# Minibinder variants against a NitT/TauT family ATP-binding protein

A methionine, with its flexible, sulfur-bearing side chain, sat on a target helix amid leucines, a cysteine and several polar loop residues. This site belonged to the NitT/TauT family transport system ATP-binding protein from Eubacteriales, and the designs set against it were 92-residue minibinders. All structures and binding outcomes here were computed, and none came from an assay.

Target sequence: MDIVIDNLSKSFQRQKVLDGFSHVFKEGSTTCIMGKSGSGKTTLLSILMGLSQPDSGKVTGLSEAKVSAVFQENRLCENLTAVLNVQMIAGERHEKDEIIACFQRIGIDVNDKKIVKEYSGGMKRRVAIVRALMAEFDVLIMDEPLKGLDEETKSDVVSLIKEYTKGKTVIMATHDGDEPGLFQAEVLTLSGKSEGIAPHPGSEIEKDRTNLGQR

Starting binder, the initial lead: FAKQFKKLLREMKKLAKQLQKEKGEDMDVIIELLDQLIAANLDDPDQLEIIAEMMEVYVAEKVGKNKKYAKKFKKIIKKMKKVVKKFRKALQ

In silico complex, binder last:
């Protein structure tokens, strides 16, 4: 089912972060939400993840969907192994050997039985991604999932994500312009006022028409 | 507060073993997880909150059809969340 955003608004301390924003995420599509820090990407994802409520407008198409998420923070149980963090979410859908194989593909050796607390930030990020991929989902939502990964690791993680999201709806936030190409993703650019897709320069800021060009 | 939380983890382990014995449910994963957490240093309320949230999801999916046991697990998880709340308040 398509995810439909209809006239969504959200403010913090009188500043509108999303202002009448509308968009359709087509079922089975991959979309990269682009924009600078403060453009409303995390706010939009938080509403889609059900962590936050909009001030007005509505989202349809998610009420019966199974949503998996990679949050801005990894939200791992750091006193458990990587495998146990994933097994609690994977249930019977994914065998332990499959989980171990996924970790090996993305450069995490789980044979040493280290707890996640001992991992680097990049290793923790990859554990959070594997956990999200092993959940049951129709829709995967990720907030800057590849941030901080080196290029070889990023390539392996992208390959894994694409394999496990085949036929699924994927929505991710990034400010890295190379990432949409890695996923053959549609691009949705948010401005500092978060007015929706703004392919035309004149819609980036309310004062900023392309030609206010008297600047 | 780590001791209070570990007491609740032991209660949950006992309940998981009881469910496994009485109903034949495979609870080995949660029992292993609980053993690791009981042995750990649990001095971070953010981590305790994550543990309680993970347990809540697991119980809903694994135990949810056993209404009697689901209610018992949910009661323990509610107590875990109270311990986390008290711990955070003590650190302010």
């Amino acid at each position: 089912m398509d995810i439909v955003i209809d006239n969504l608004s959200k403010s913090f301390q009188r500043q509108k972060v999303l202002d009448g924003f509308s968009h359709v995420f087509k079922e089975g599509s991959t979309t990269c939400i682009m924009g600078k820090s403060g453009s409303g990407k995390t706010t939009l994802l938080s509403i889609l993840m059900g962590l936050s409520q909009p001030d007005s407008g509505k989202v349809t198409g998610l009420s019966e969907a199974k949503v998996s998420a990679v949050f801005q923070e990894n939200r791992l149980c750091e006193n458990l192994t990587a495998v146990l963090n994933v097994q609690m979410i994977a249930g019977e859908r994914h065998e332990k050997d499959e989980i171990i194989a996924c970790f090996q593909r993305i450069g995490i050796d789980v044979n040493d039985k280290k707890i996640v607390k001992e991992y680097s930030g990049g290793m923790k990020r990859r554990v959070a991604i594997v956990r999200a991929l092993m959940a049951e989902f129709d829709v995967l939502i990720m907030d800057e999932p590849l941030k901080g990964l080196d290029e070889e690791t990023k390539s392996d993680v992208v390959s894994l994500i694409k394999e496990y999201t085949k036929g699924k709806t994927v929505i991710m936030a990034t400010h890295d312009g190379d990432e949409p190409g890695l996923f053959q993703a549609e691009v949705l650019t948010l401005s500092g006022k978060s007015e929706g897709i703004a392919p035309h320069p004149g819609s980036e800021i309310e004062k900023d028409r392309t030609n206010l060009g008297q600047r | 507060f780590a001791k209070q939380f570990k007491k609740l983890l032991r209660e949950m382990k006992k309940l998981a073993k009881q469910l496994q014995k009485e109903k034949g449910e495979d609870m080995d994963v949660i029992i292993e997880l609980l053993d690791q957490l009981i042995a750990a240093n649990l001095d971070d309320p953010d981590q305790l909150e994550i543990i309680a949230e993970m347990m809540e999801v697991y119980v809903a999916e694994k135990v949810g059809k056993n209404k009697k046991y689901a209610k018992k697990f949910k009661k323990i998880i509610k107590k875990m969340k109270k311990v986390v709340k008290k711990f955070r308040k003590a650190l302010q």

## 1. Binder positions 40 and 50

Leucine in place of Ala40, with arginine in place of Ile50, was predicted to be strongly deleterious. Ala40 had rested on target Asn79, and Ile50 on target Arg75 and Cys77, but the candidate could not be placed reliably. Repulsion between the arginines was plausible, though neither mutation was tested alone.

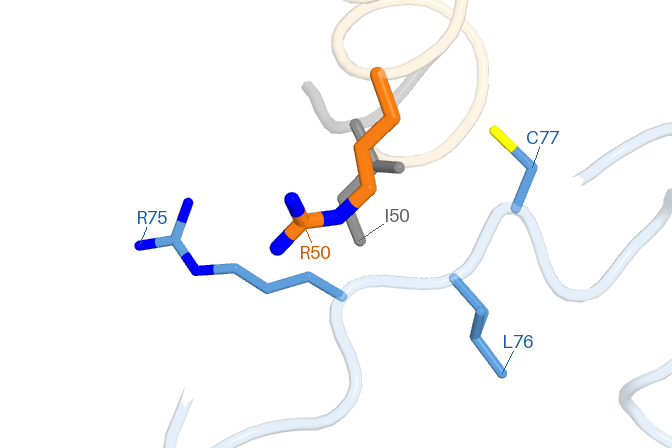
Arginine (orange) in place of Ile50 (gray), with target Arg75, Leu76 and Cys77 (blue). Here and below, any dashes link polar atoms that lie close in one sampled model; the text goes by what most predictions agree on, which may be fewer bonds.

## 2. Binder position 54

With valine in place of Met54, the modelled interface deteriorated sharply. Methionine had lain against target Cys77 and Met88, and no dependable binding mode remained. Short, branched valine probably could not reach as far.

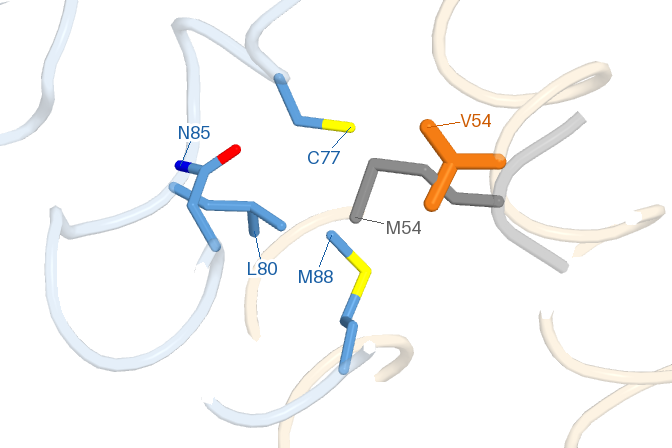
Valine in place of Met54, with target Cys77, Asn85 and Met88.

## 3. Binder position 32

Tyrosine in place of Glu32 was expected to reduce affinity greatly. Glutamate had leaned on target Leu84, whereas the candidate's placement was uncertain. The rigid ring may have fitted poorly there.

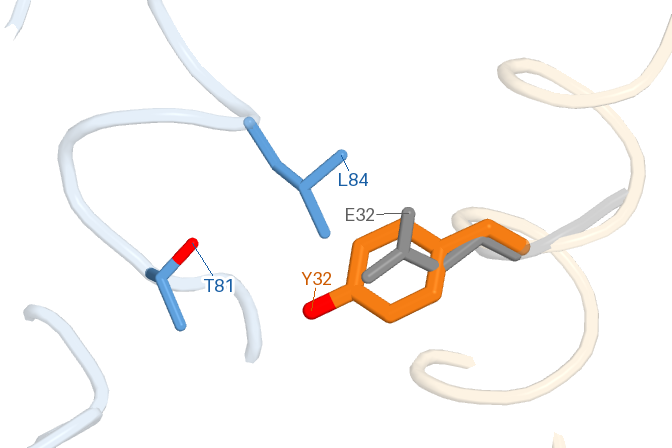
Tyrosine in place of Glu32, overlaid on the earlier design's pose, with target Thr81 and Leu84.

## 4. Binder position 50

Threonine in place of Ile50 was predicted to be highly deleterious. No convincing complex emerged, perhaps because the smaller, more polar side chain could not cover target Cys77 and the aliphatic stem of target Arg75.

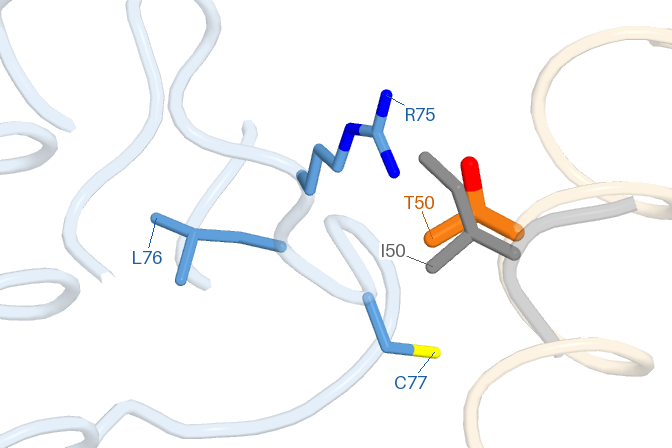
Threonine in place of Ile50, with target Arg75, Leu76 and Cys77.

## 5. Binder position 36

With arginine in place of Gln36, the modelled interface improved greatly. Glutamine had touched target Leu84. Arginine kept that contact, added target Leu80 and hydrogen-bonded to the backbone of target Asp112. Its long stem apparently supplied packing while carrying a hydrogen-bond donor out to the loop. This candidate became the current lead.

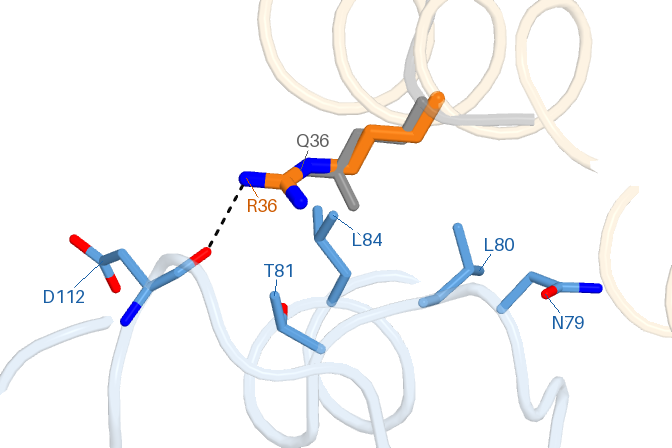
Arginine in place of Gln36, with target Leu80, Leu84 and Asp112.

## 6. Binder positions 41 and 50

Threonine in place of Asn41 and phenylalanine in place of Ile50 were together expected to reduce affinity severely. Asn41 had only grazed target Asn79, while Ile50 had covered target Arg75 and Cys77. With no trustworthy complex to inspect, neither mutation could be singled out.

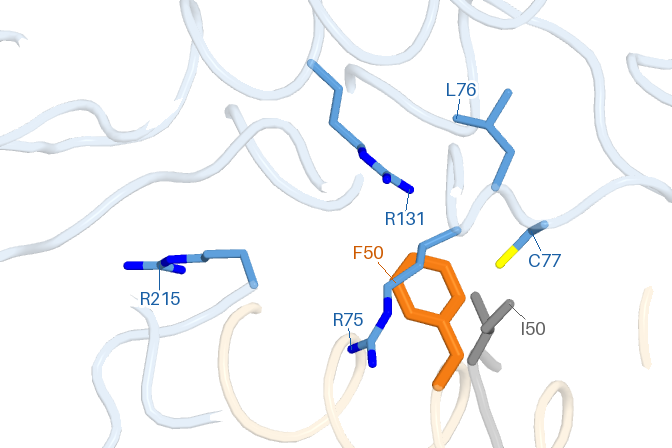
Phenylalanine in place of Ile50, with target Arg75, Cys77 and Arg131.

## 7. Binder positions 54 and 61

Glutamine in place of Met54, with asparagine in place of Glu61, was predicted to be beneficial. Met54 had contacted target Cys77, Asn85 and Met88. Gln54 lay against target Cys77, Met88 and Ile89 and hydrogen-bonded to the backbone of target Arg75. Position 61 exchanged a salt bridge with target Arg93 for a hydrogen bond to the backbone of target Ile89.

Binder Leu33 also gained contact with target Leu84, while binder Glu25 approached the like-charged target Glu92. The new bonds may have outweighed the electrostatic costs. Both mutations entered the current lead.

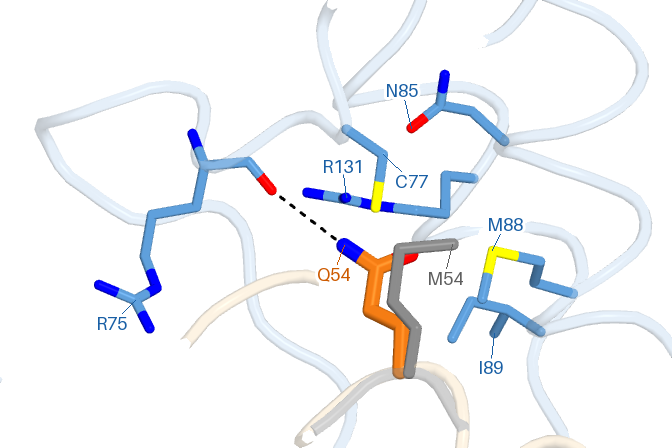
Glutamine in place of Met54, with target Arg75, Cys77, Met88 and Ile89.

## 8. Binder positions 54 and 77

Methionine in place of Gln54, with leucine in place of Ile77, was predicted to be neutral. Methionine lost the hydrogen bond to target Arg75 but added packing with target Asn85 and Arg131, possibly an even trade. Binder position 77 made no consistent target contact in either form. This cautioned against crediting glutamine alone for candidate 7, which remained the current lead.

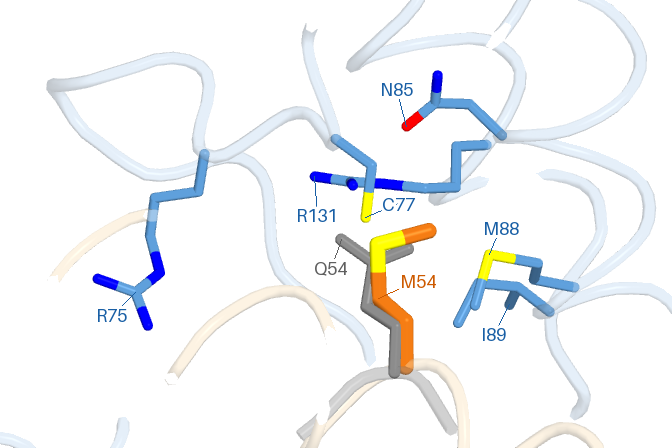
Methionine in place of Gln54, with target Cys77, Asn85, Met88 and Arg131.

## 9. Binder position 47

Glutamate in place of Gln47 was expected to reduce affinity. Glutamine had hydrogen-bonded to the backbone of target Leu76 and Glu78. Glutamate bonded to target Glu78 and Asn79 instead. It cannot donate a hydrogen bond to a backbone carbonyl, and its charge may have been unwelcome beside target Glu78.

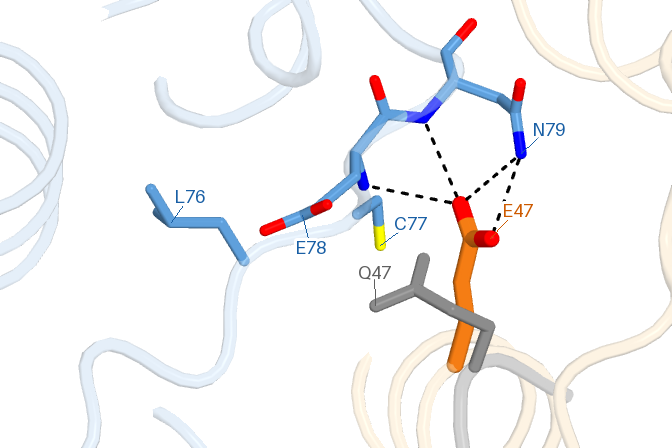
Glutamate in place of Gln47, with target Leu76, Glu78 and Asn79.

## 10. Binder positions 47 and 51

With glutamate in place of Gln47 and alanine in place of Ile51, the modelled interface deteriorated. Glutamate again traded target Leu76 for Asn79, and position 51 lost its faint touch on target Met88. Binder Gln54 also left that methionine, and binder Asn61 lost its bond to target Ile89. New contacts, including a hydrogen bond from Gln54 to target Arg131, apparently did not compensate.

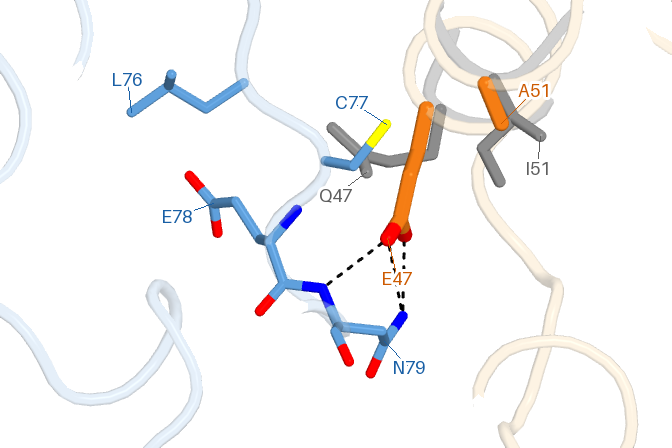
Glutamate in place of Gln47 and alanine in place of Ile51, with target Leu76 through Asn79.

## 11. Binder position 36

Asparagine in place of Arg36 was predicted to be deleterious. Arginine had packed against target Leu80 and bonded to target Asp112, whereas asparagine merely brushed target Asn79, Leu80 and Leu84. It seemed too short for the gap.

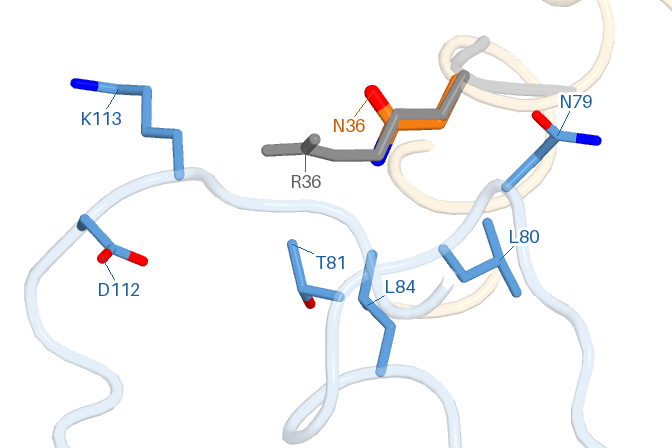
Asparagine in place of Arg36, with target Leu80, Leu84 and Asp112.

## 12. Binder positions 51 and 58

Valine in place of Ile51, combined with leucine in place of Tyr58, was expected to reduce affinity. Valine sat more firmly on target Cys77, and leucine kept tyrosine's contact with target Met88. Binder Met55, however, lost contact with that methionine, so thinner coverage of it may have contributed.

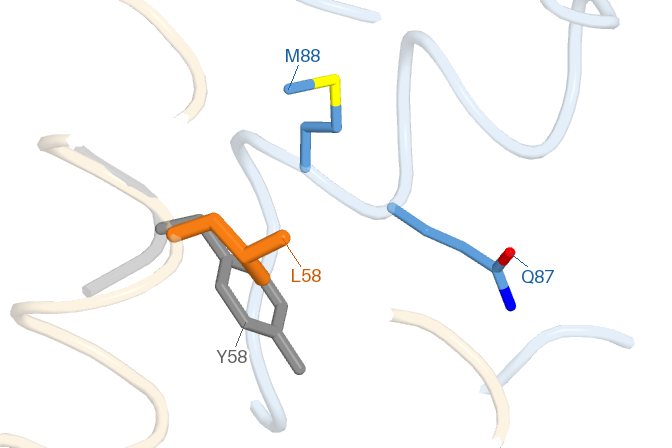
Leucine in place of Tyr58, with target Gln87 and Met88.

## 13. Binder position 32

With leucine in place of Glu32, the modelled interface deteriorated markedly. Both side chains rested on target Leu84, although binder Leu33 lost its contact there. So small a shift did not explain so large an effect.

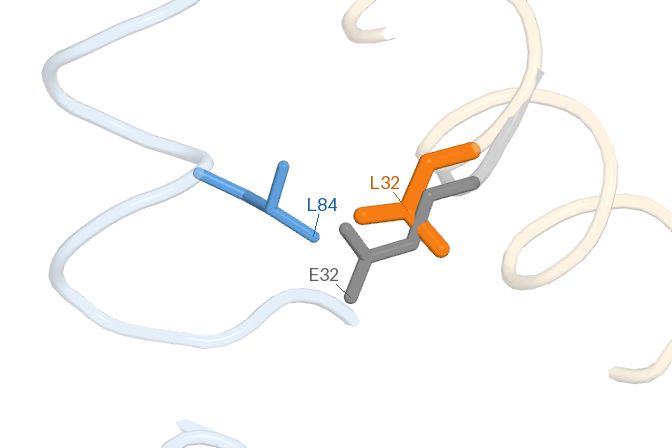
Leucine in place of Glu32, with target Leu84.

## 14. Binder positions 32 and 50

Glycine in place of Glu32, with valine in place of Ile50, was predicted to be severely deleterious. The original residues had contacted target Leu84, Arg75 and Cys77, but this candidate found no reliable orientation. Glycine may have loosened the binder's second helix, and valine offered less packing surface, but their effects could not be separated.

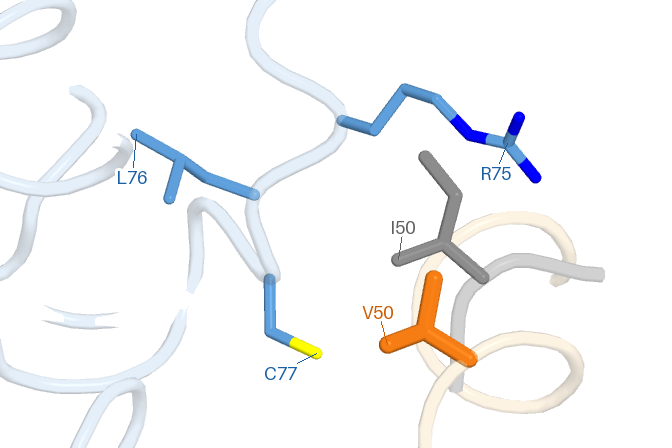
Valine in place of Ile50, with target Arg75, Leu76 and Cys77.

## 15. Binder position 33

Alanine in place of Leu33 was expected to enhance affinity. Leucine had touched target Leu80, Leu84 and Met88, and alanine kept only the first. Yet binder Val29 now reached target Met88, and binder Arg36 regained target Leu84. Removing bulk probably let the neighbours settle closer. This candidate became the current lead.

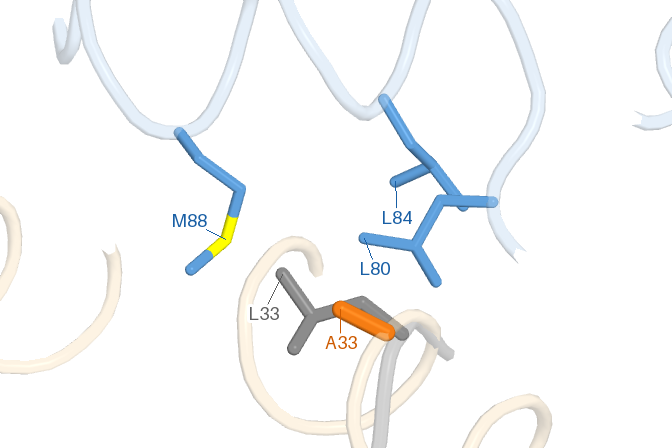
Alanine in place of Leu33, with target Leu80, Leu84 and Met88.

## 16. Binder position 36

Lysine in place of Arg36 left predicted affinity essentially unchanged. It preserved packing with target Leu80 and Leu84 without the bond to target Asp112, suggesting that length, and perhaps positive charge, mattered more than that bond. The current lead kept arginine.

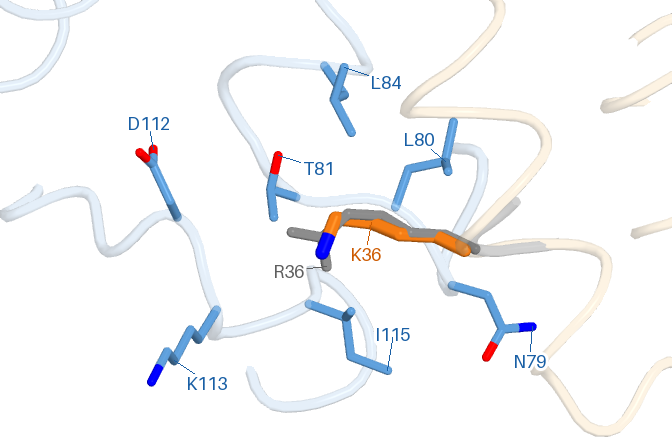
Lysine in place of Arg36, with target Leu80, Leu84 and Asp112.

## 17. Binder positions 29 and 36

With tyrosine in place of Val29 and valine in place of Arg36, the modelled interface deteriorated greatly. Position 29 kept target Gln87 but traded target Met88 for Gly91. Position 36 held target Leu80 but lost Leu84 and Asp112, and binder Gln54 came away from target Met88. Added bulk at one position, lost reach at the other, or both could have been responsible.

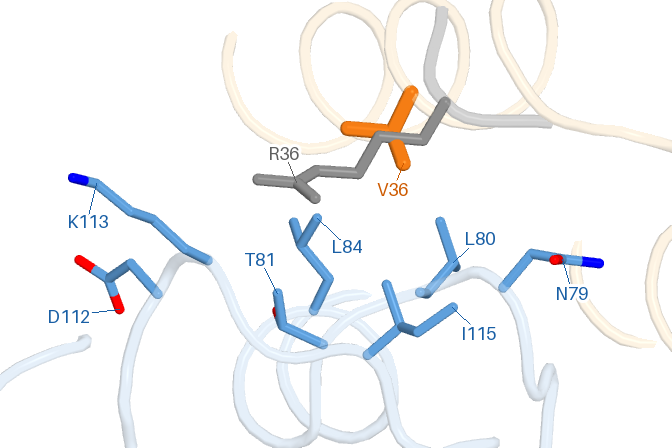
Valine in place of Arg36, with target Leu80, Leu84 and Asp112.

## 18. Binder position 50

Tryptophan in place of Ile50 was predicted to be neutral. It kept target Arg75 and exchanged target Cys77 for Glu73, while binder Ile51 took up the cysteine contact, perhaps compensating. The current lead retained isoleucine.

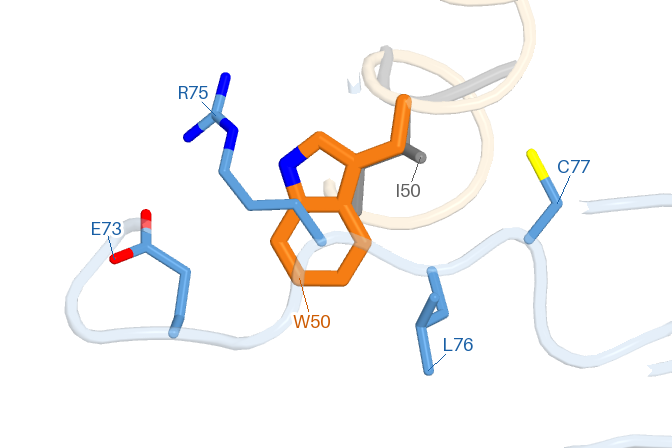
Tryptophan in place of Ile50, with target Glu73, Arg75 and Cys77.

## What the predictions favored

Candidate 15 was the best design overall, with a confidently modelled interface that was greatly improved over the start. It carried alanine in place of Leu33, arginine in place of Gln36, glutamine in place of Met54 and asparagine in place of Glu61.

Final binder: FAKQFKKLLREMKKLAKQLQKEKGEDMDVIIEALDRLIAANLDDPDQLEIIAEQMEVYVANKVGKNKKYAKKFKKIIKKMKKVVKKFRKALQ

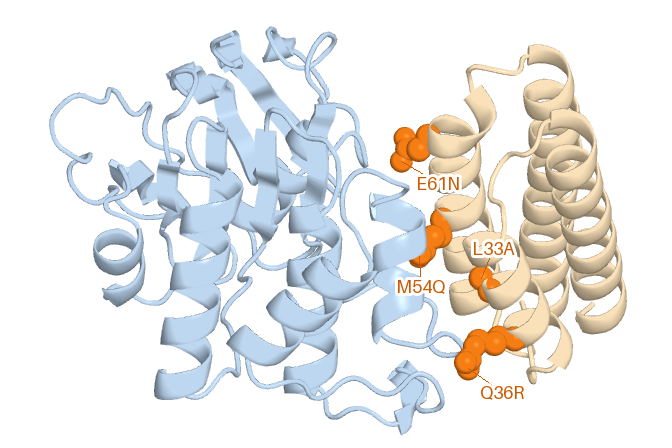
The final complex, with the target pale blue, the binder pale orange and side chains differing from the start as orange spheres.

The predictions favored surrounding target Met88, here with binder Val29, Ile30, Gln54, Met55 and Tyr58. On the binder's second helix, facing target Leu80 and Leu84, they preferred a small residue at 33, a long, positively charged one at 36, and glutamate at 32.

On the third helix, they favored glutamine at 47 for bonding to the target's loop backbone, isoleucine or tryptophan at 50 against target Arg75, and a long, flexible glutamine or methionine at 54. Salt bridges from binder Glu53 to target Arg75 and from binder Lys62 to target Glu92 were present but untested.

The single mutations to avoid were short side chains at 36 or 54, glutamate at 47, threonine at 50, and leucine or tyrosine at 32. Arginine, phenylalanine and valine at 50 also fared poorly in the predictions, but each was tried only alongside a second mutation.